# Side-chain recognition between a minibinder and a cupin domain

The target was a cupin domain-containing protein from Mesorhizobium.

Target sequence: MAEDVKNLTVESGTTLSYRNHPLCDVNDHVVRMSVMTEAFYWHLHPDSDEVFMGIEGRLAIDLEHTTVELGPNDLYCVKKGMAHRTRPLTERSVNLTLERAIMETIRIESPTPG

Starting binder sequence: MNLEQYFDPEMTPEDKAEFERVLEEARRNPARAAEIGRAFVRRLIARIAERTRGRSGREHRRALSQARLYGKSQINAVLQYAKHGRVPEGQ

Folding the sequences together gives this model.
Amino acid sequence: MAEDVKNLTVESGTTLSYRNHPLCDVNDHVVRMSVMTEAFYWHLHPDSDEVFMGIEGRLAIDLEHTTVELGPNDLYCVKKGMAHRTRPLTERSVNLTLERAIMETIRIESPTPG
Amino acid sequence: MNLEQYFDPEMTPEDKAEFERVLEEARRNPARAAEIGRAFVRRLIARIAERTRGRSGREHRRALSQARLYGKSQINAVLQYAKHGRVPEGQ
């Protein structure tokens, strides 16, 4: 049976300050949604790239030496092993990610400013 | 520890409590974490299937598809908790 159609506006409805949940799987990968009102901590994934797709509001992805901003319809791939953190640039932001379903997350200190 | 992202809407409080016990079991038995996680997911899917059997065919299939999807996240949580003593909490 084919998967149900998901509406991203409906999926982003939450009263939580942060919510991350899976939307669909793609082989050994998963599409997830994050709704954020606060910054997330610095981390890296040594074993998976992570594609970010902007849906609502604006999201900053802080990297070691630069910051990438994603608005609706923007896409950026954080390569495996790259230290990063996300923070909303608007009161709230909504993004999707695509990454391996089994993926290590290593929390780190903020990287040395470049 | 925030486990909200691993809680399938179909999970009962008892299911959530079992998930927490499964995390601790895997932490005590890291070499068996994948087995422990898969066994939990199989049990949970079976319970959700039983509880949703009386719904329309579409609603029943939707609940099972959702349970399989959340199950992958739950397995990852079990593996990460066994290794690090914490679950992934974001992106």
């Amino acid at each position: 049976m084919a998967e149900d159609v998901k509406n991203l506006t409906v999926e982003s409805g939450t009263t939580l300050s942060y919510r991350n949940h899976p939307l669909c799987d793609v082989n050994d990968h998963v599409v997830r949604m994050s709704v954020m009102t606060e910054a997330f901590y610095w981390h890296l994934h040594p074993d998976s790239d992570e594609v970010f797709m902007g849906i609502e509001g604006r999201l900053a992805i802080d990297l070691e030496h630069t910051t990438v901003e994603l608005g609706p319809n923007d896409l950026y791939c954080v390569k495996k092993g790259m230290a990063h953190r996300t923070r909303p640039l608007t009161e709230r932001s909504v993004n999707l990610t695509l990454e391996r379903a089994i993926m290590e997350t290593i929390r780190i200190e903020s990287p040395t400013p470049g | 520890m925030n486990l909200e992202q691993y809680f399938d809407p179909e999970m009962t409080p008892e299911d959530k409590a079992e998930f927490e016990r499964v995390l601790e079991e895997a932490r005590r038995n890291p070499a068996r974490a994948a087995e422990i996680g898969r066994a939990f997911v199989r049990r949970l899917i079976a319970r959700i299937a039983e509880r949703t059997r009386g719904r329309s065919g579409r609603e029943h299939r939707r609940a099972l598809s959702q349970a399989r999807l959340y199950g992958k996240s739950q397995i990852n949580a079990v593996l990460q908790y066994a290794k690090h003593g914490r679950v992934p909490e974001g992106q």

All structures and binding outcomes here were predicted from computer-built complexes, and none was measured.

## 1. Positions 69, 80 and 90

The first step changed the binder's L to V at position 69, Q to F at 80 and G to T at 90. In helix 3, L69 had rested on target P22, L23 and C24, and Q80 on target E104; G90, in the tail, made little contact. Together the mutations sharply lowered predicted affinity and were discarded. V69 and F80 kept those partners and T90 reached target N20 and R32, but binder S73 and K83 lost polar bonds, suggesting a displaced helix.

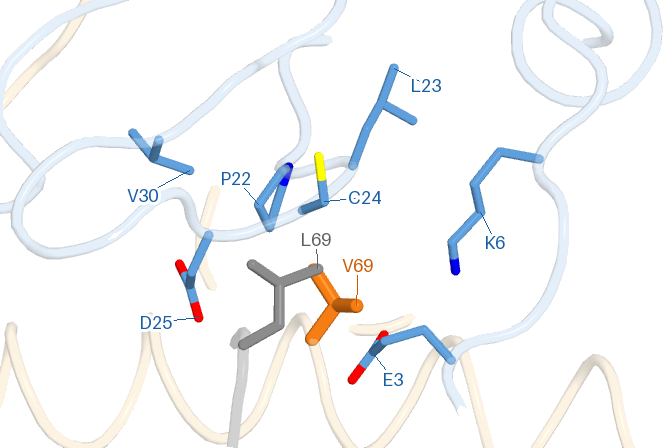
L to V at position 69, with the old side chain gray, the new one orange and target residues, including P22, L23 and C24, blue. Here and below, any dashes link polar atoms that lie close in one sampled model; the description keeps to bonds found in a majority of the models.

## 2. Positions 62 and 79

R to Q at position 62 and L to T at 79 altered residues that had formed a salt bridge with target D4 and leaned on target I102, respectively. The predicted outcome was a loss against the starting design, which stayed. Q62 hydrogen-bonded to D4 and T79 lost contact, probably sacrificing both charge pairing and nonpolar burial.

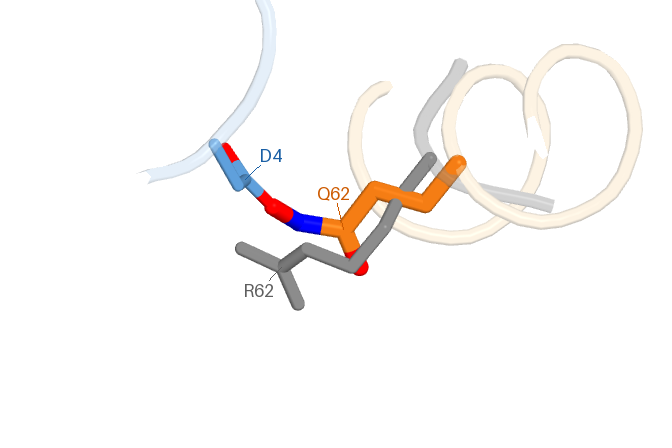
R to Q at position 62, beside target D4.

## 3. Positions 5 and 66

Next came Q to N at position 5, a loop residue touching target N20 and R32, and Q to Y at 66, a helix 3 residue without a steady partner. The mutant was classed as affinity-enhancing in the prediction and became the best design so far. N5 lay against target R19 and N20 and bonded to the N20 backbone, while Y66 met target K6 and hydrogen-bonded to E11. Binder R62, Y70 and Q80 also gained polar bonds. Either mutation may have improved the fit.

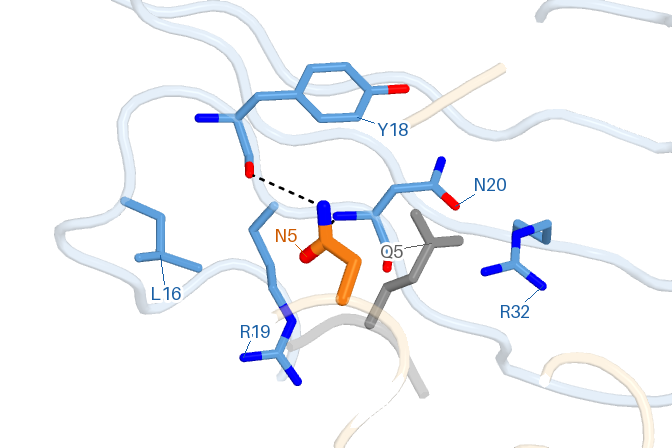
Q to N at position 5, near target R19, N20 and R32.

## 4. Positions 5, 88 and 89

The reversal N to Q at position 5 accompanied P to H at 88 and E to K at 89. P88 had touched target T105, and E89 target F40 and Y41. The result was a much worse predicted binder and was dropped. Both new tail residues found contacts, but Q5 lacked the backbone bond to target N20, hinting that the shorter amide fitted better.

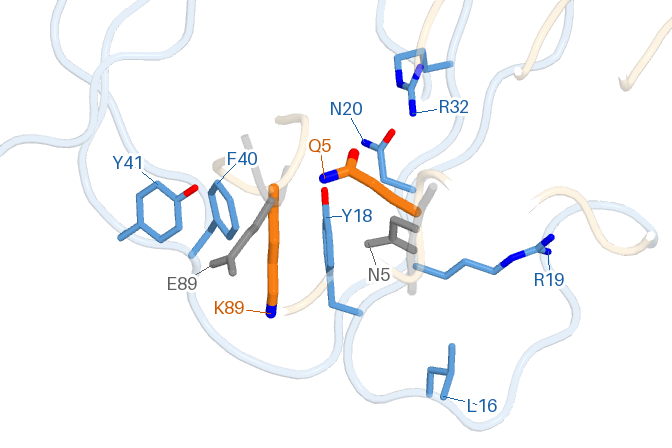
E to K at position 89 and N to Q at 5, with target Y18, N20, F40 and Y41.

## 5. Positions 83 and 87

K to T at position 83 replaced the salt-bridge partner of target E104, and V to S at 87 a residue grazing target Y41. In predicted binding, this mutant ranked below the best design so far. S87 remained peripheral and T83 had no steady partner. A new hydrogen bond from binder H84 to target E104 apparently did not make up for the lost ion pair.

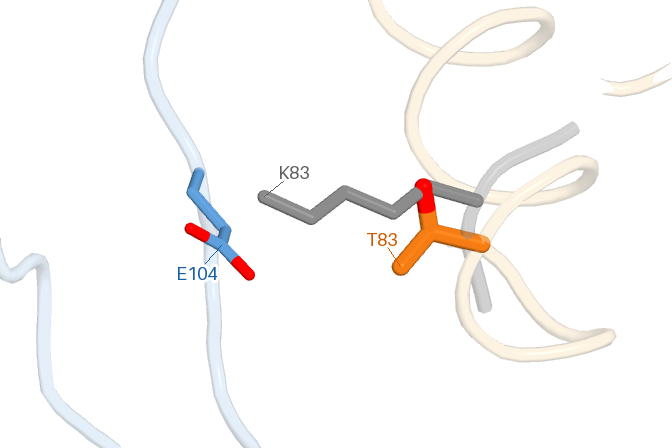
K to T at position 83, beside target E104.

## 6. Positions 5 and 91

This step made N to S at position 5, which had held target R19 and N20, and Q to H at 91, which had contacted target Y18, R32 and H43. Modelled binding worsened greatly, and neither was kept. H91 added contacts with target E99 and M103 but lost the Y18 bond, while S5 scarcely reached the target. Lost backbone hydrogen bonds were a plausible cause.

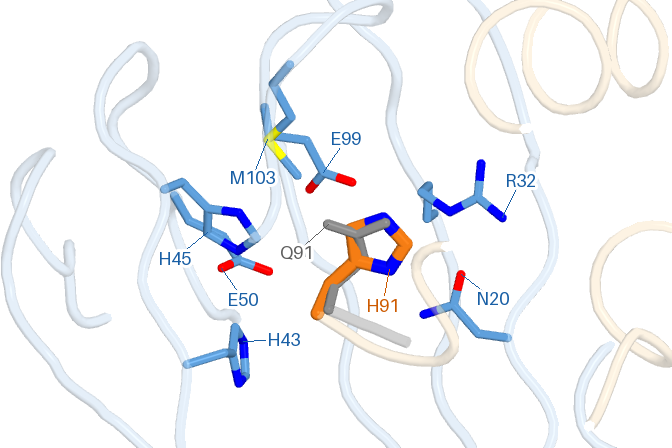
Q to H at position 91, among target R32, H43, E99 and M103.

## 7. Positions 38 and 89

R to E at position 38, in helix 2 without steady target contact, was paired with E to Y at 89, which had lain on target F40 and Y41. The pair raised predicted affinity and was carried forward. Y89 settled against target N20 and R32 and hydrogen-bonded to E99, while binder P88 took over the backbone bond to target Y41. The rearranged tail may have helped, although E38, still without a partner, could have acted through overall charge.

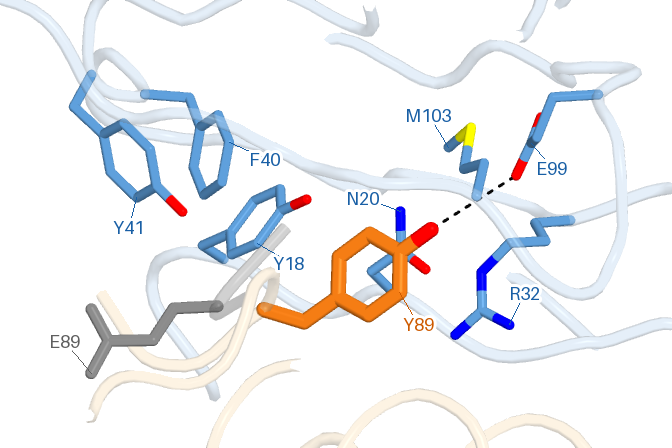
E to Y at position 89, with target N20, R32, Y41 and E99.

## 8. Positions 68 and 69

R to L at position 68 and L to R at 69 swapped neighbours that had brushed target M1 and covered target P22 through D25, respectively. The computed outcome was a large loss, and the swap was abandoned. L68 met M1, but R69 brought its positive charge near target K6, probably a poor exchange for leucine's nonpolar fit.

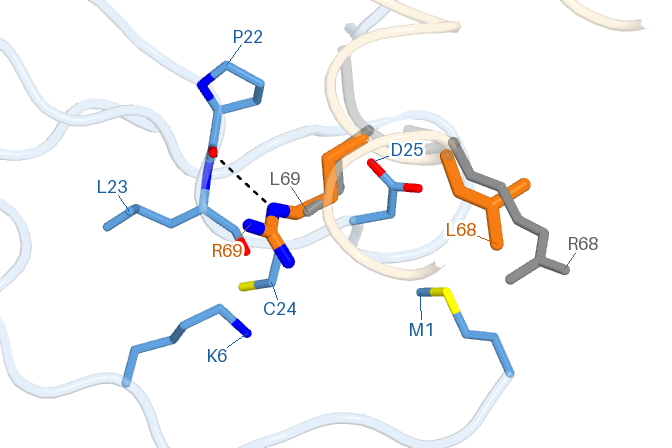
L to R at position 69 and R to L at 68, near target M1, K6 and P22 through D25.

## 9. Positions 73 and 79

S to D at position 73 replaced a hydrogen-bond partner of target R32, and L to I at 79 a residue now only skimming target I102. The prediction classed the pair as affinity-reducing, and it was set aside. D73 formed a salt bridge with R32 and touched target P22, while I79 lost contact. Stripping water from the carboxylate may have cost more than the bridge returned.

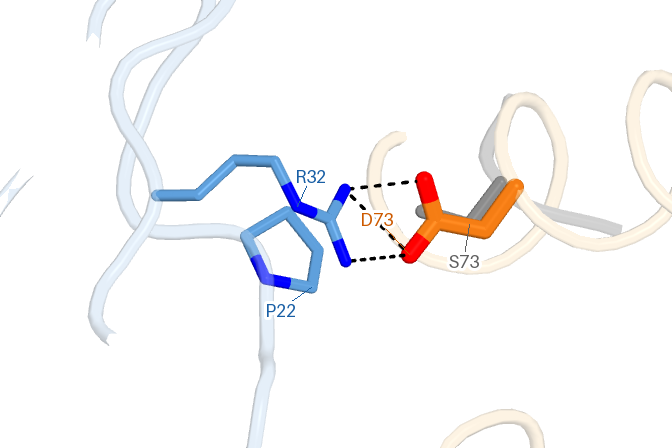
S to D at position 73, with target P22 and R32.

## 10. Positions 5 and 88

N to A at position 5 and P to W at 88 changed residues bonded to target N20 and Y41, respectively. They gave a worse predicted binder and were not retained. W88 lay on target T105 and R107, but both hydrogen bonds disappeared. Once again, the asparagine appeared hard to replace.

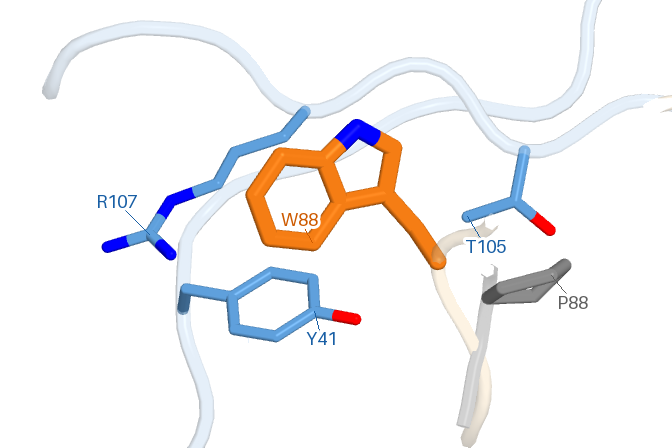
P to W at position 88, near target Y41, T105 and R107.

## 11. Positions 4, 69 and 70

The mutations were E to Y at position 4, L to A at 69 and Y to W at 70. E4 had touched target L16, L69 the target stretch from P22, and Y70 target R19, H21 and P22. This binder was predicted to rank far below the best design so far. It could not be placed reliably on the target, so contacts offered no explanation.

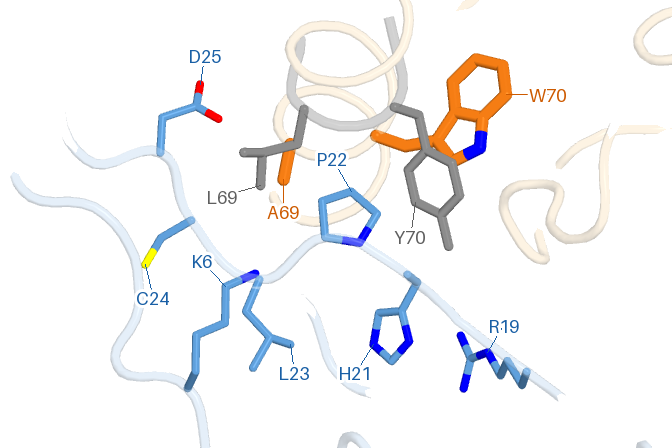
L to A at position 69 and Y to W at 70, with target R19 and H21 through D25.

## 12. Positions 80, 88 and 89

Q to M at position 80, P to A at 88 and Y to F at 89 altered hydrogen-bond partners of target T105, Y41 and E99, respectively. Predicted binding worsened, and the set was dropped. The new residues packed much as before, and F89 picked up the Y41 backbone bond. The bonds to T105 and E99 vanished, suggesting that the missing amide or hydroxyl had been useful.

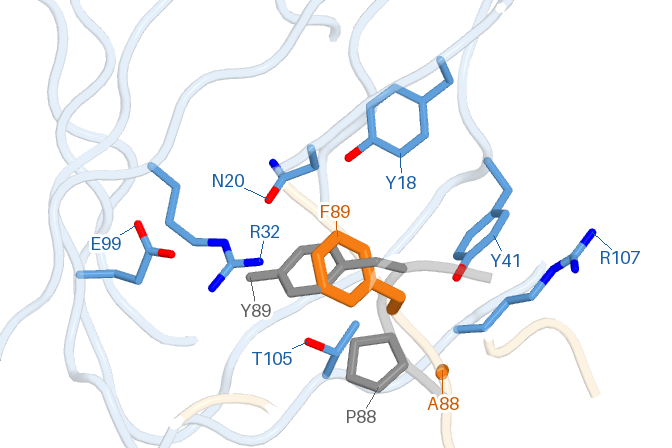
Y to F at position 89 and P to A at 88, with target R32, Y41, E99 and T105.

## 13. Positions 66, 69 and 89

This step combined Y to R at position 66, L to K at 69 and Y to M at 89. Y66 had engaged target K6 and E11, L69 target P22 through D25, and Y89 target N20, R32 and E99. The combination greatly lowered predicted affinity and was discarded. K69 paired with target E3 and M89 moved to target Y41, but R66 found no steady partner. Target E11 lost its bonds to binder positions 62 and 66, a likely part of the cost.

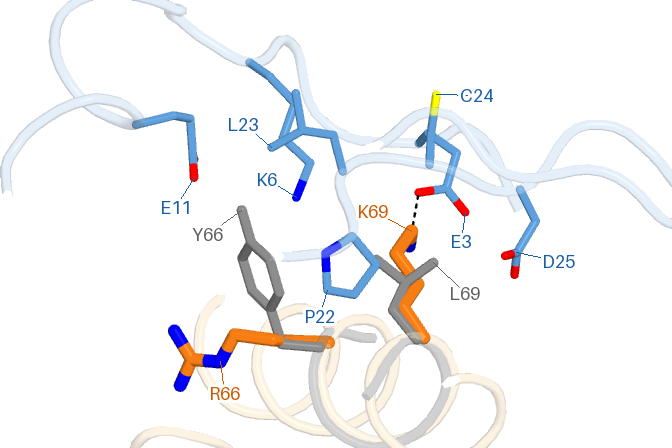
L to K at position 69 and Y to R at 66, near target E3, K6, E11 and P22.

## 14. Positions 69, 70 and 73

L to K at position 69 returned with Y to S at 70 and S to Y at 73. The old residues had spanned target R19, H21 through D25, and R32. The predicted outcome was a heavy loss against the best design so far. No dependable bound arrangement emerged, leaving the cause unresolved.

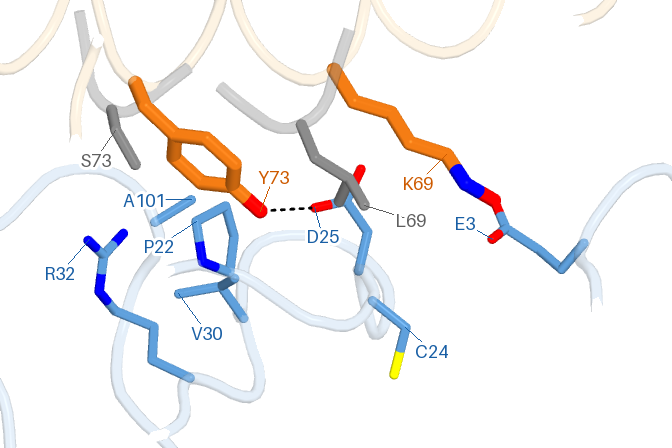
L to K at position 69 and S to Y at 73, with target P22, C24, D25 and R32.

## 15. Positions 80 and 84

Q to Y at position 80 came with H to E at 84. Q80 had touched target E104 and bonded to the target's T105 backbone, while H84 only grazed both. The mutant was computed to be affinity-reducing and was not adopted. Y80 rested on T105 without the bond, and E84 made no steady contact, perhaps repelled by E104.

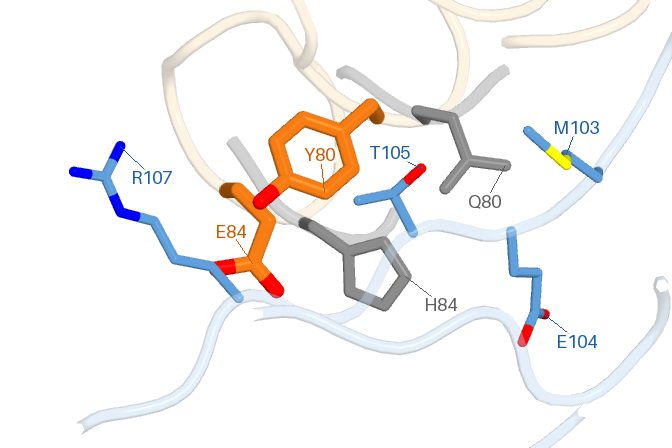
Q to Y at position 80 and H to E at 84, beside target E104 and T105.

## 16. Positions 4, 86 and 89

The mutations were E to V at position 4, R to W at 86 and Y to G at 89. E4 had touched target L16, R86 the like-charged target R107, and Y89 target N20, R32 and E99. The result was a better predicted binder, and all three were kept. V4 stayed on L16, G89 made little contact, and W86 spread across target Y41, T105, I106 and R107. Broad aromatic packing in place of repulsion plausibly outweighed the lost tyrosine, though no mutation was tested alone.

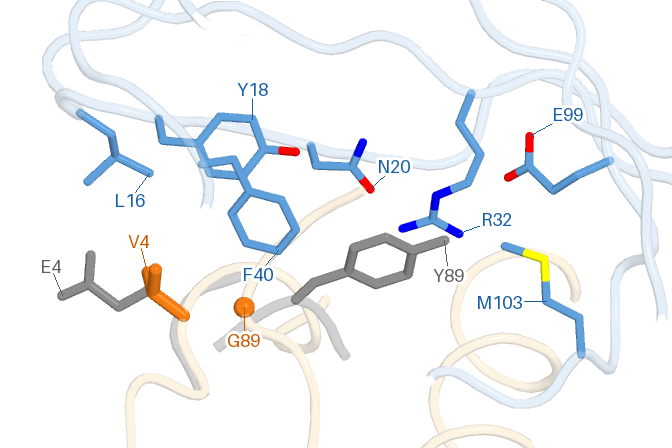
Y to G at position 89 and E to V at 4, with target L16, N20, R32 and E99.

## 17. Positions 65 and 72

S to H at position 65 and K to H at 72 replaced a hydrogen-bond partner of target E3 and a salt-bridge partner of target D25. In predicted binding, the mutant fell below the best design so far. H65 bonded to target E3 and K6, but H72 left D25 for target A101. Being shorter and mostly neutral, histidine probably could not stand in for lysine.

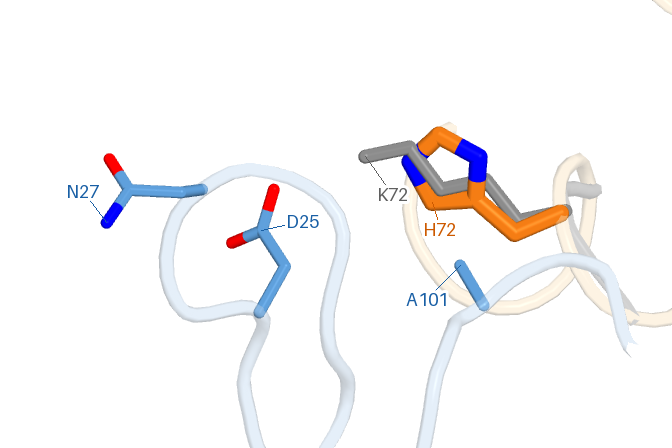
K to H at position 72, near target D25, N27 and A101.

## What the target favored

The best design overall came from step 16 and was predicted to bind far better than the start. It carried V4, N5, E38, Y66, W86 and G89.

Final binder sequence: MNLVNYFDPEMTPEDKAEFERVLEEARRNPARAAEIGEAFVRRLIARIAERTRGRSGREHRRALSYARLYGKSQINAVLQYAKHGWVPGGQ

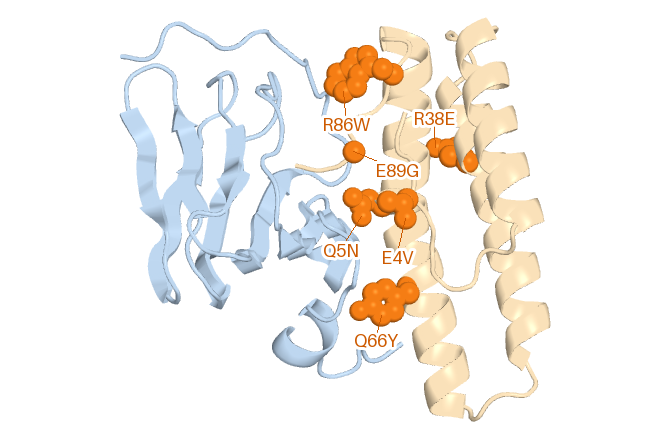
The final complex, with the target pale blue, the binder pale orange and side chains that differ from the start as orange spheres.

The predictions favored an interface carried by helix 3, with leucine at position 69 and tyrosine at 70 around target P22. Positive side chains at binder positions 62, 72 and 83 matched target E11, D25 and E104. Neutral hydrogen-bonding residues completed that face: binder Y66 for target E11, S73 for target R32, and the amides N76 and Q80 for the target backbone at M103 and T105. In the loops, the favored design had a short amide at position 5 and a large aromatic at 86, while 89 could do without a side chain.

Because mutations always came in groups, these preferences remained inferences. The predictions argued against shrinking or charging position 69, replacing N5 or Q80, putting an acid at 73, and trading the helix's salt bridges for neutral contacts.